User: The target is thiol reductase thioredoxin.

Target sequence: MSLPRLSALVLAASAALSAQVPALDPAGLAQILKSGTWTVIEFGGPTCIPCKKMQPILADLQQHYGKRAQIRNFYVTEHLKEAREHKIMAMPTQVIFDPSGREVGRHVGFWEKGEFQAALAQAGLK

Starting binder: MSEEEKERIKREARRELARAVEEAARKGWSKKEKRAKADEVLRKFKRKGLTKDEIYNVILIVMAADPIKGVKFAPEVAAAFNALPD

The predicted pose of the binder on its target:
Amino acid sequence: MSLPRLSALVLAASAALSAQVPALDPAGLAQILKSGTWTVIEFGGPTCIPCKKMQPILADLQQHYGKRAQIRNFYVTEHLKEAREHKIMAMPTQVIFDPSGREVGRHVGFWEKGEFQAALAQAGLK
Amino acid sequence: MSEEEKERIKREARRELARAVEEAARKGWSKKEKRAKADEVLRKFKRKGLTKDEIYNVILIVMAADPIKGVKFAPEVAAAFNALPD
């Protein structure tokens, strides 16, 4: 009579990962645009439905680009002065900044991941 | 103008702009119709004593409340806002 092997049924406790990139405050926004790296800012809000739908897309893109780009949230409803400086008139708005801190593209509304990546490649972020 | 009256005017501005966003979507307004309505609303509330900064805050609050319809109105509202005096 062989002993049943207690197989390693690894109970993987799936931690629910938060699919969110960091949010910047105004000082962080000013500094990141001087950092010399590609930067993508989602100007949005924490409760806006299409902004929530963007969050896993932003997280996937941040993971994909790694150190080649910094992808961040900026919450316009908390920081209206900076939102005005960047001419944000609807949420969400994604703005692509090149390494010199110059805006090279933007999109208003929900941005499907494939289109977003294509726009980044077209702007020069490979 | 008292702070309470200013807040009342801001609430009125938010209501009127929100109605314009909803009506534009429901009736399928052209760019020209959206721009004319945006000019009308923003100029009205500038005349009622809101600053350009206060009008920007109204715009963003309204657009944030209905982002899908707001996105479709945003280009015309932006043009109307840029045309306002400081």
């Amino acid at each position: 009579m062989s002993l049943p092997r207690l197989s390693a049924l690894v109970l993987a406790a799936s931690a629910a990962l938060s699919a969110q990139v960091p949010a910047l405050d105004p000082a962080g926004l000013a500094q990141i645009l001087k950092s010399g790296t590609w930067t993508v800012i989602e100007f949005g809000g924490p409760t806006c439905i299409p902004c929530k739908k963007m969050q896993p897309i932003l997280a996937d893109l941040q993971q994909h680009y790694g150190k080649r780009a910094q992808i961040r949230n900026f919450y316009v409803t908390e920081h209206l002065k900076e939102a005005r400086e960047h001419k944000i008139m609807a949420m969400p708005t994604q703005v692509i900044f090149d390494p010199s801190g110059r805006e090279v593209g933007r999109h208003v509304g929900f941005w499907e991941k494939g289109e977003f990546q294509a726009a980044l490649a077209q702007a020069g972020l490979k | 103008m008292s702070e309470e009256e200013k807040e009342r005017i801001k609430r009125e501005a938010r209501r009127e702009l929100a109605r314009a966003v909803e009506e534009a979507a429901r009736k399928g307004w052209s760019k020209k119709e959206k721009r004319a309505k945006a000019d009308e609303v923003l100029r009205k509330f500038k005349r009622k004593g809101l600053t350009k900064d206060e009008i920007y805050n109204v715009i963003l609050i309204v657009m944030a409340a209905d982002p899908i319809k707001g996105v479709k109105f945003a280009p015309e509202v932006a043009a109307a806002f840029n045309a306002l005096p400081d």

Model: All structures here, and all verdicts on whether binding rises, falls or holds, are computed rather than measured.

User: In the first round, how does M63I alter the way the binder recognises the target?

Model: Predicted recognition worsens, so the starting design remains the current lead. M63, on binder helix 3, only grazes target M89 and A90, while isoleucine rests against A90. Its branched side chain may suit the helix less well, but the contacts don't explain the loss.

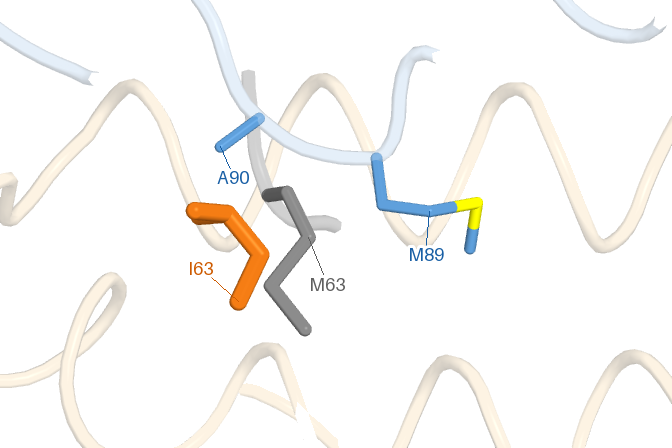
M63I near target M89 and A90, with the old side chain gray, the new one orange and target residues blue. Dashes in these pictures mark polar contacts in a single prediction; the text goes by what most predictions agree on, which may be fewer bonds.

User: Would leaving K52R+M63L off the panel mean missing a better binder?

Model: No, drop it; predicted binding declines. Binder K52, on helix 3, sits near the likewise positive target R84, and its arginine replacement makes no lasting contact. Leucine at 63 brushes only target M89. Neither mutation adds a firm contact, and their effects can't be separated.

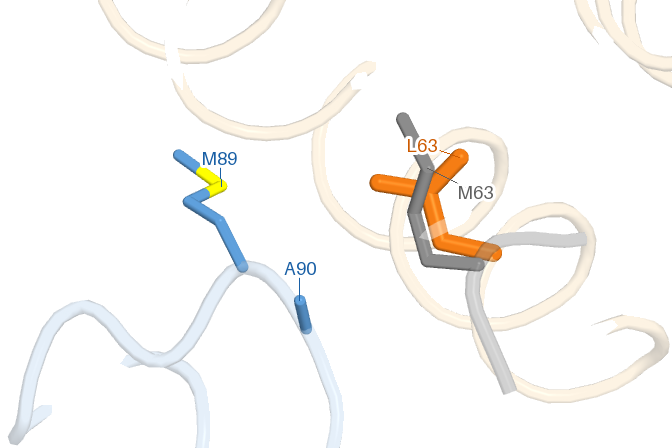
M63L beside target M89 and A90.

User: How's binding affected by L60V+F81V?

Model: Negatively, in the prediction. Binder L60, on helix 3, lies against target V76 and L80, while F81, on binder helix 4, meets target R84 and M89. The mutant can't be placed reliably on the target. Valines may be too short to cover these surfaces, though either mutation could be responsible.

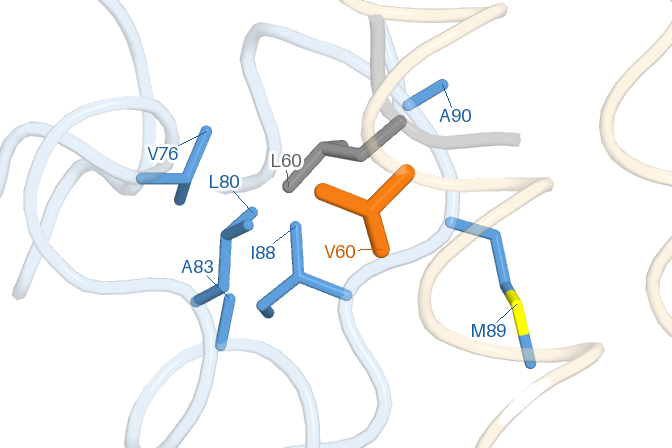
L60V with target V76, L80, I88 and M89.

User: Should Y56E be considered a gain-of-binding variant?

Model: No, it is predicted to lose a great deal of binding. Y56, on binder helix 3, touches target L80, A83, R84, I88 and M89, and hydrogen-bonds to the backbone of A83, R84 and I88. No trustworthy complex emerges with glutamate. It lacks the ring and can't normally donate a side-chain hydrogen bond, which plausibly explains the loss.

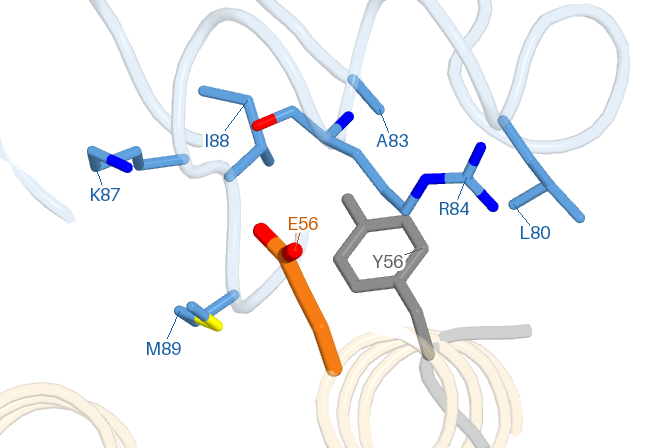
Y56E among target L80, A83, R84, I88 and M89.

User: What does N57D do to recognition of the target?

Model: Modelled recognition improves, and this becomes the current lead. On binder helix 3, N57 leans on target L80. The similarly sized aspartate keeps that contact and adds a salt bridge to target R84, already a partner of binder D53. D53 also settles against R84, and binder V71 reaches target G109, while binder A78 loses target M89. The new charge pair is the likeliest source of the gain.

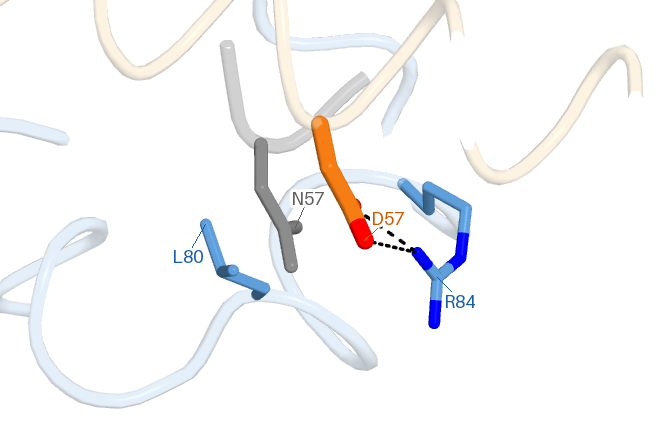
N57D with target L80 and R84.

User: If I skip I68E+V71L, am I missing a better binder?

Model: Yes, keep it; it is predicted to bind better, and both mutations join N57D in the current lead. Both lie on binder helix 4. Glutamate at 68 retains isoleucine's contact with target P50 and adds I49. At 71, valine touches target V108 and G109, whereas leucine spans P50, M91 and G109. Its longer reach may suit that nonpolar patch, but this round isolates neither mutation.

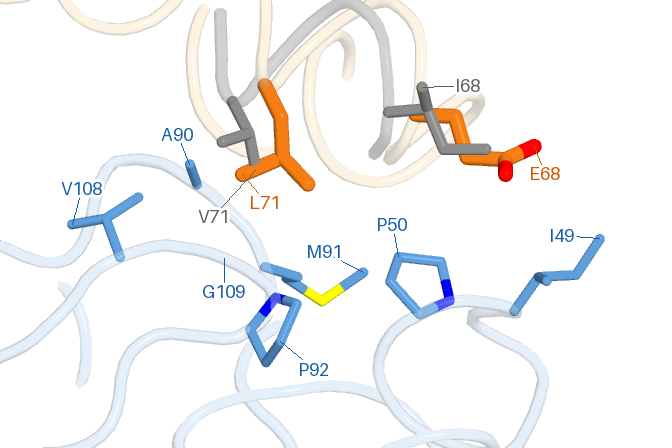
I68E+V71L near target I49, P50, M91, V108 and G109.

User: How does binding respond to L71S?

Model: Very negatively, by the prediction. Serine gives up leucine's contacts with target P50 and M91 and merely skims A90, V108 and G109. Binder Y56 gains a hydrogen bond to the backbone of target R84, apparently too little to compensate. This suggests that position 71 needs enough hydrophobic bulk to cover the patch, and leucine stays.

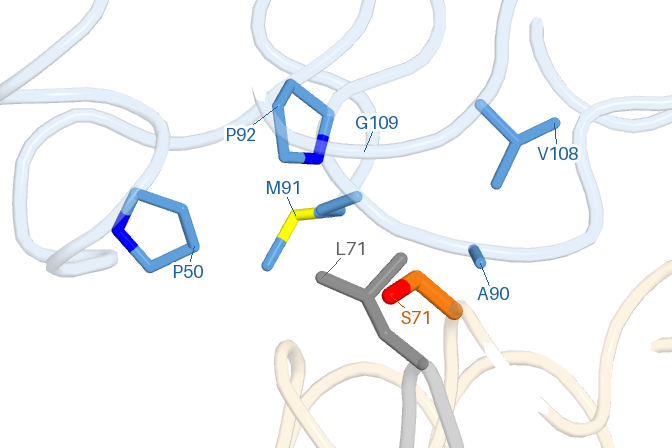
L71S with target P50, A90, M91, V108 and G109.

User: Does Y56H count as a gain-of-binding variant?

Model: Yes, the predicted gain is large, and Y56H enters the current lead. Like tyrosine, histidine touches target R84 and M89 and hydrogen-bonds to the I88 backbone. It gives up A83 and the packing against I88, but picks up target K87. Meanwhile, binder D57 closes against target R84, and binder L60 gains target I88 and M89. The smaller ring may let its neighbours seat better while preserving a backbone hydrogen bond.

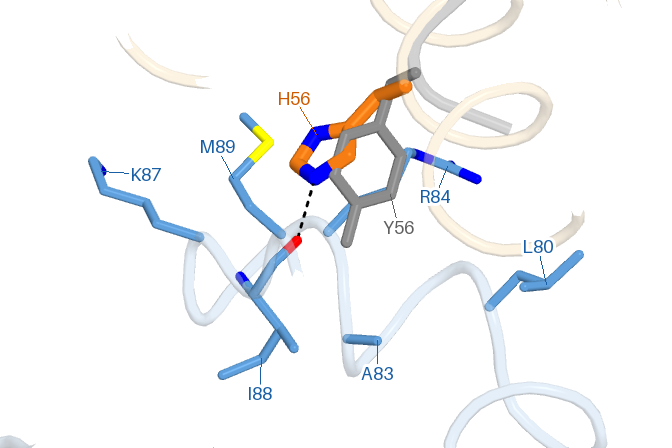
Y56H among target A83, R84, K87, I88 and M89.

User: How does L60Y+P67M change recognition?

Model: Computed recognition worsens sharply. In the current lead, L60 nestles among target V76, L80, I88 and M89, and P67, on binder helix 4, meets target C48 and P50. The mutant's placement is too uncertain to read contacts from. Tyrosine could crowd leucine's site, or methionine could lack proline's compact fit, but the blame can't be assigned.

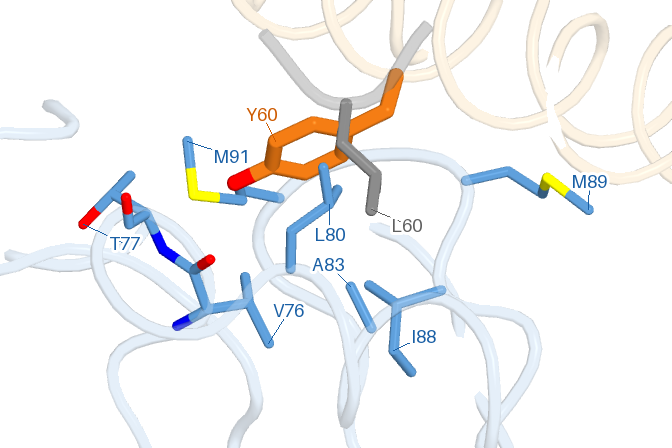
L60Y with target V76, L80, I88 and M89.

User: Would dropping P67W cost me a better binder?

Model: No, drop it; binding is expected to fall steeply. Tryptophan keeps proline's partners, target C48 and P50, and adds I49. However, binder L60 loses target L80 and I88, and binder I61 also loses L80. The bulky ring may shift the binder, buying a local contact at the expense of helix 3.

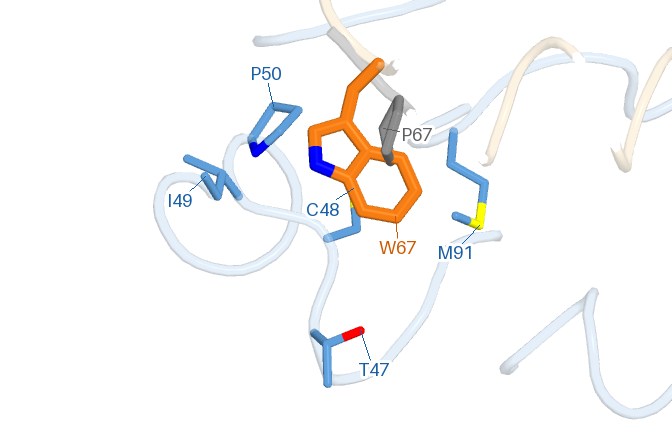
P67W beside target C48, I49 and P50.

User: How's binding affected by L71K+F81Y?

Model: The predicted effect is strongly negative. Lysine at 71 touches target V108 and G109, abandoning P50 and M91, while tyrosine at 81 meets target M89 just as phenylalanine does. Binder H56 and M63 gain contacts, but binder L60 and I61 both part from target L80. A charge at the nonpolar patch is a plausible cause, though F81Y may contribute.

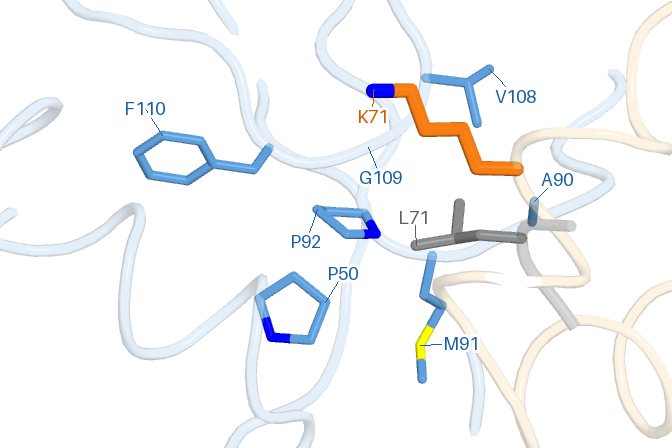
L71K near target P50, M91, V108 and G109.

User: Is H56L a gain-of-binding variant?

Model: No, it loses binding in the model. Leucine still touches target R84 and M89, but misses K87, and its side chain can't hydrogen-bond to the I88 backbone. Target M89 also loses binder L60 and A78 while gaining M63. Hydrophobic contact alone seems a poor substitute for histidine.

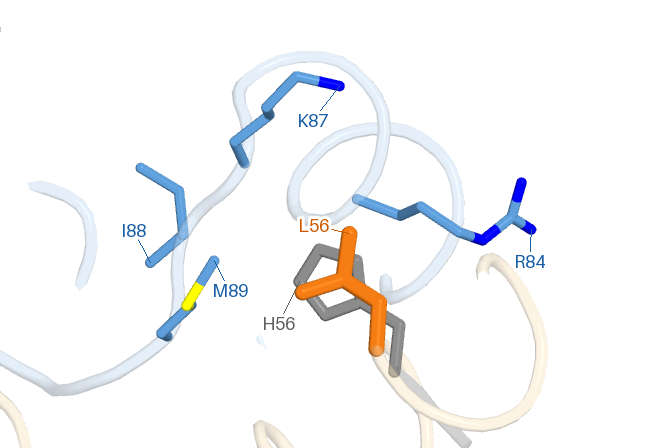
H56L with target R84, K87, I88 and M89.

User: How does H56D alter recognition of the target?

Model: Predicted recognition becomes much worse. Of histidine's target partners, aspartate retains only R84, losing K87, M89 and the bond to I88. An acid might look attractive near arginine and lysine, yet both acids fare badly at 56. The position probably needs a donor for the target's backbone carbonyl, which a carboxylate would repel.

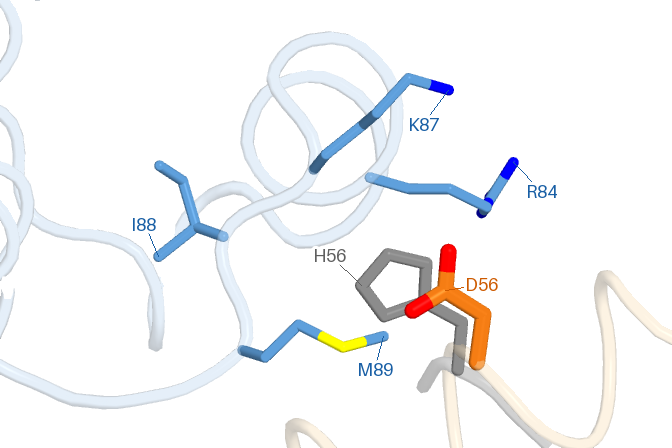
H56D near target R84, K87, I88 and M89.

User: Would I overlook a better binder by omitting H56Q+L71Y?

Model: No, drop it; computed binding declines greatly. Glutamine at 56 keeps target R84 and M89 but loses K87 and the I88 hydrogen bond. Tyrosine at 71 holds only target G109, so extra size doesn't preserve leucine's contacts with P50 and M91. The salt bridge from binder D53 to target R84 also goes. Either mutation could contribute.

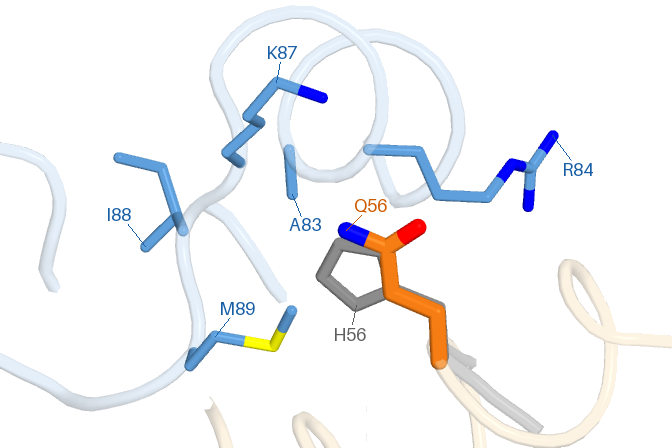
H56Q with target R84, K87, I88 and M89.

User: And how's binding affected by H56Q alone?

Model: Negatively, though the predicted loss is smaller, which suggests that L71Y adds harm in the pair. Here glutamine touches only target R84, and binder D53 again loses its salt bridge. Glutamine can donate hydrogen bonds but doesn't make the one to target I88, perhaps because a rigid ring positions the donor better.

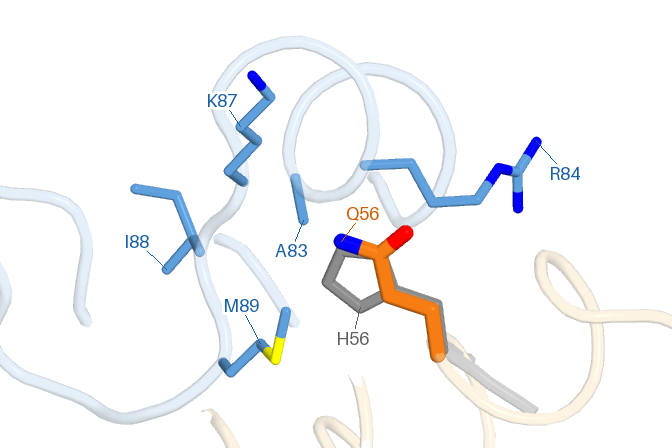
H56Q beside target A83, R84, K87, I88 and M89.

User: Should K32E be considered a gain-of-binding variant?

Model: No, predicted binding is about the same, and the current lead keeps K32. This position is on binder helix 2, where neither lysine nor glutamate makes sustained contact with the target. That is probably why reversing the charge matters so little.

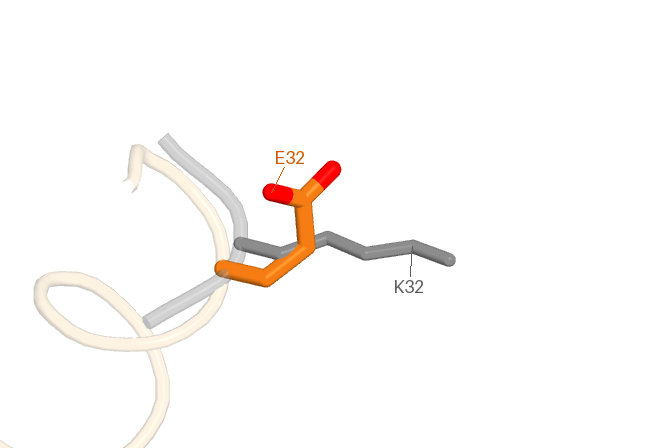
K32E, with no target residue near enough to be drawn.

User: How does P67V+E68I alter the way the binder recognises the target?

Model: Modelled recognition worsens, so neither mutation is kept. Valine at 67 retains target C48 and P50 and adds M91, while isoleucine at 68 touches P50 as glutamate does. Farther off, binder D53 loses its salt bridge to target R84, binder D57 loses its packing there, and binder L60 leaves target L80. As with P67W, a change here may unsettle helix 3, although the two mutations aren't separated.

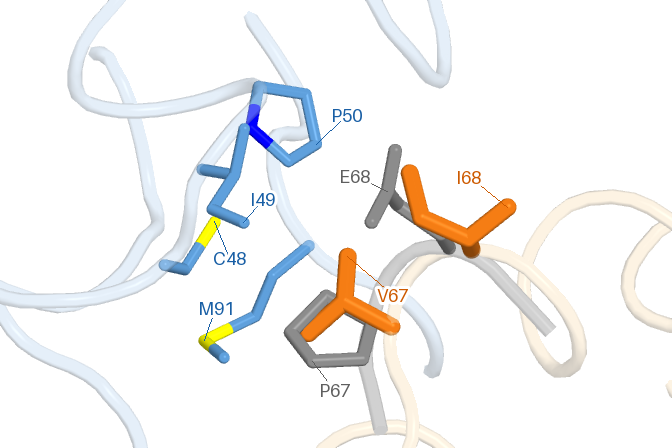
P67V+E68I with target C48, I49, P50 and M91.

User: Which design comes out best overall?

Model: The one carrying Y56H+N57D+I68E+V71L. It is predicted to bind far better than the start, and its interface is modelled with confidence.

Final binder: MSEEEKERIKREARRELARAVEEAARKGWSKKEKRAKADEVLRKFKRKGLTKDEIHDVILIVMAADPEKGLKFAPEVAAAFNALPD

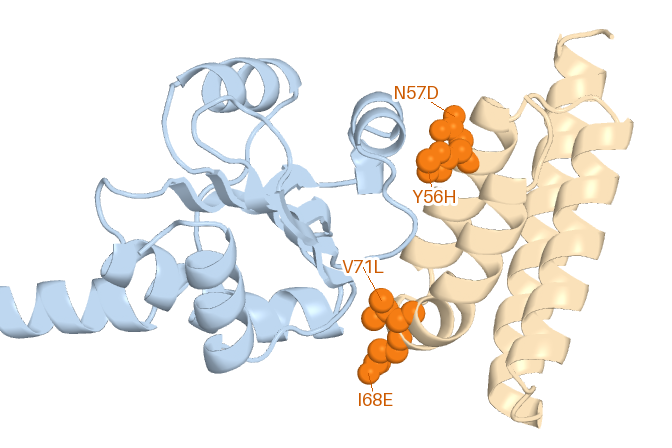
The whole final complex, with the target pale blue, the binder pale orange and side chains that differ from the start as orange spheres.

User: So what does this target want from a binder?

Model: On binder helix 3, the predictions favor histidine at 56, a compact ring that hydrogen-bonds to the backbone of target I88 while touching R84, K87 and M89. They also favor aspartates at 53 and 57, pairing with target R84, and leucine at 60, covering target V76, L80, I88 and M89.

On binder helix 4, they favor proline at 67 against target C48 and P50, and a medium-sized hydrophobic side chain, leucine, at 71 against target P50, M91 and G109. Binder E68 touches target P50 and binder F81 touches target M89, but neither is tested alone.

They argue against acids at 56, and less strongly against leucine or glutamine there, as well as against isoleucine at 63, tryptophan at 67 and serine at 71. Lysine or tyrosine at 71 and replacements for L60 also look unfavorable, though only paired mutations support that. An added local contact can come with weaker predicted binding when contacts around target L80 and R84 are lost, so each mutation is best judged across the whole interface.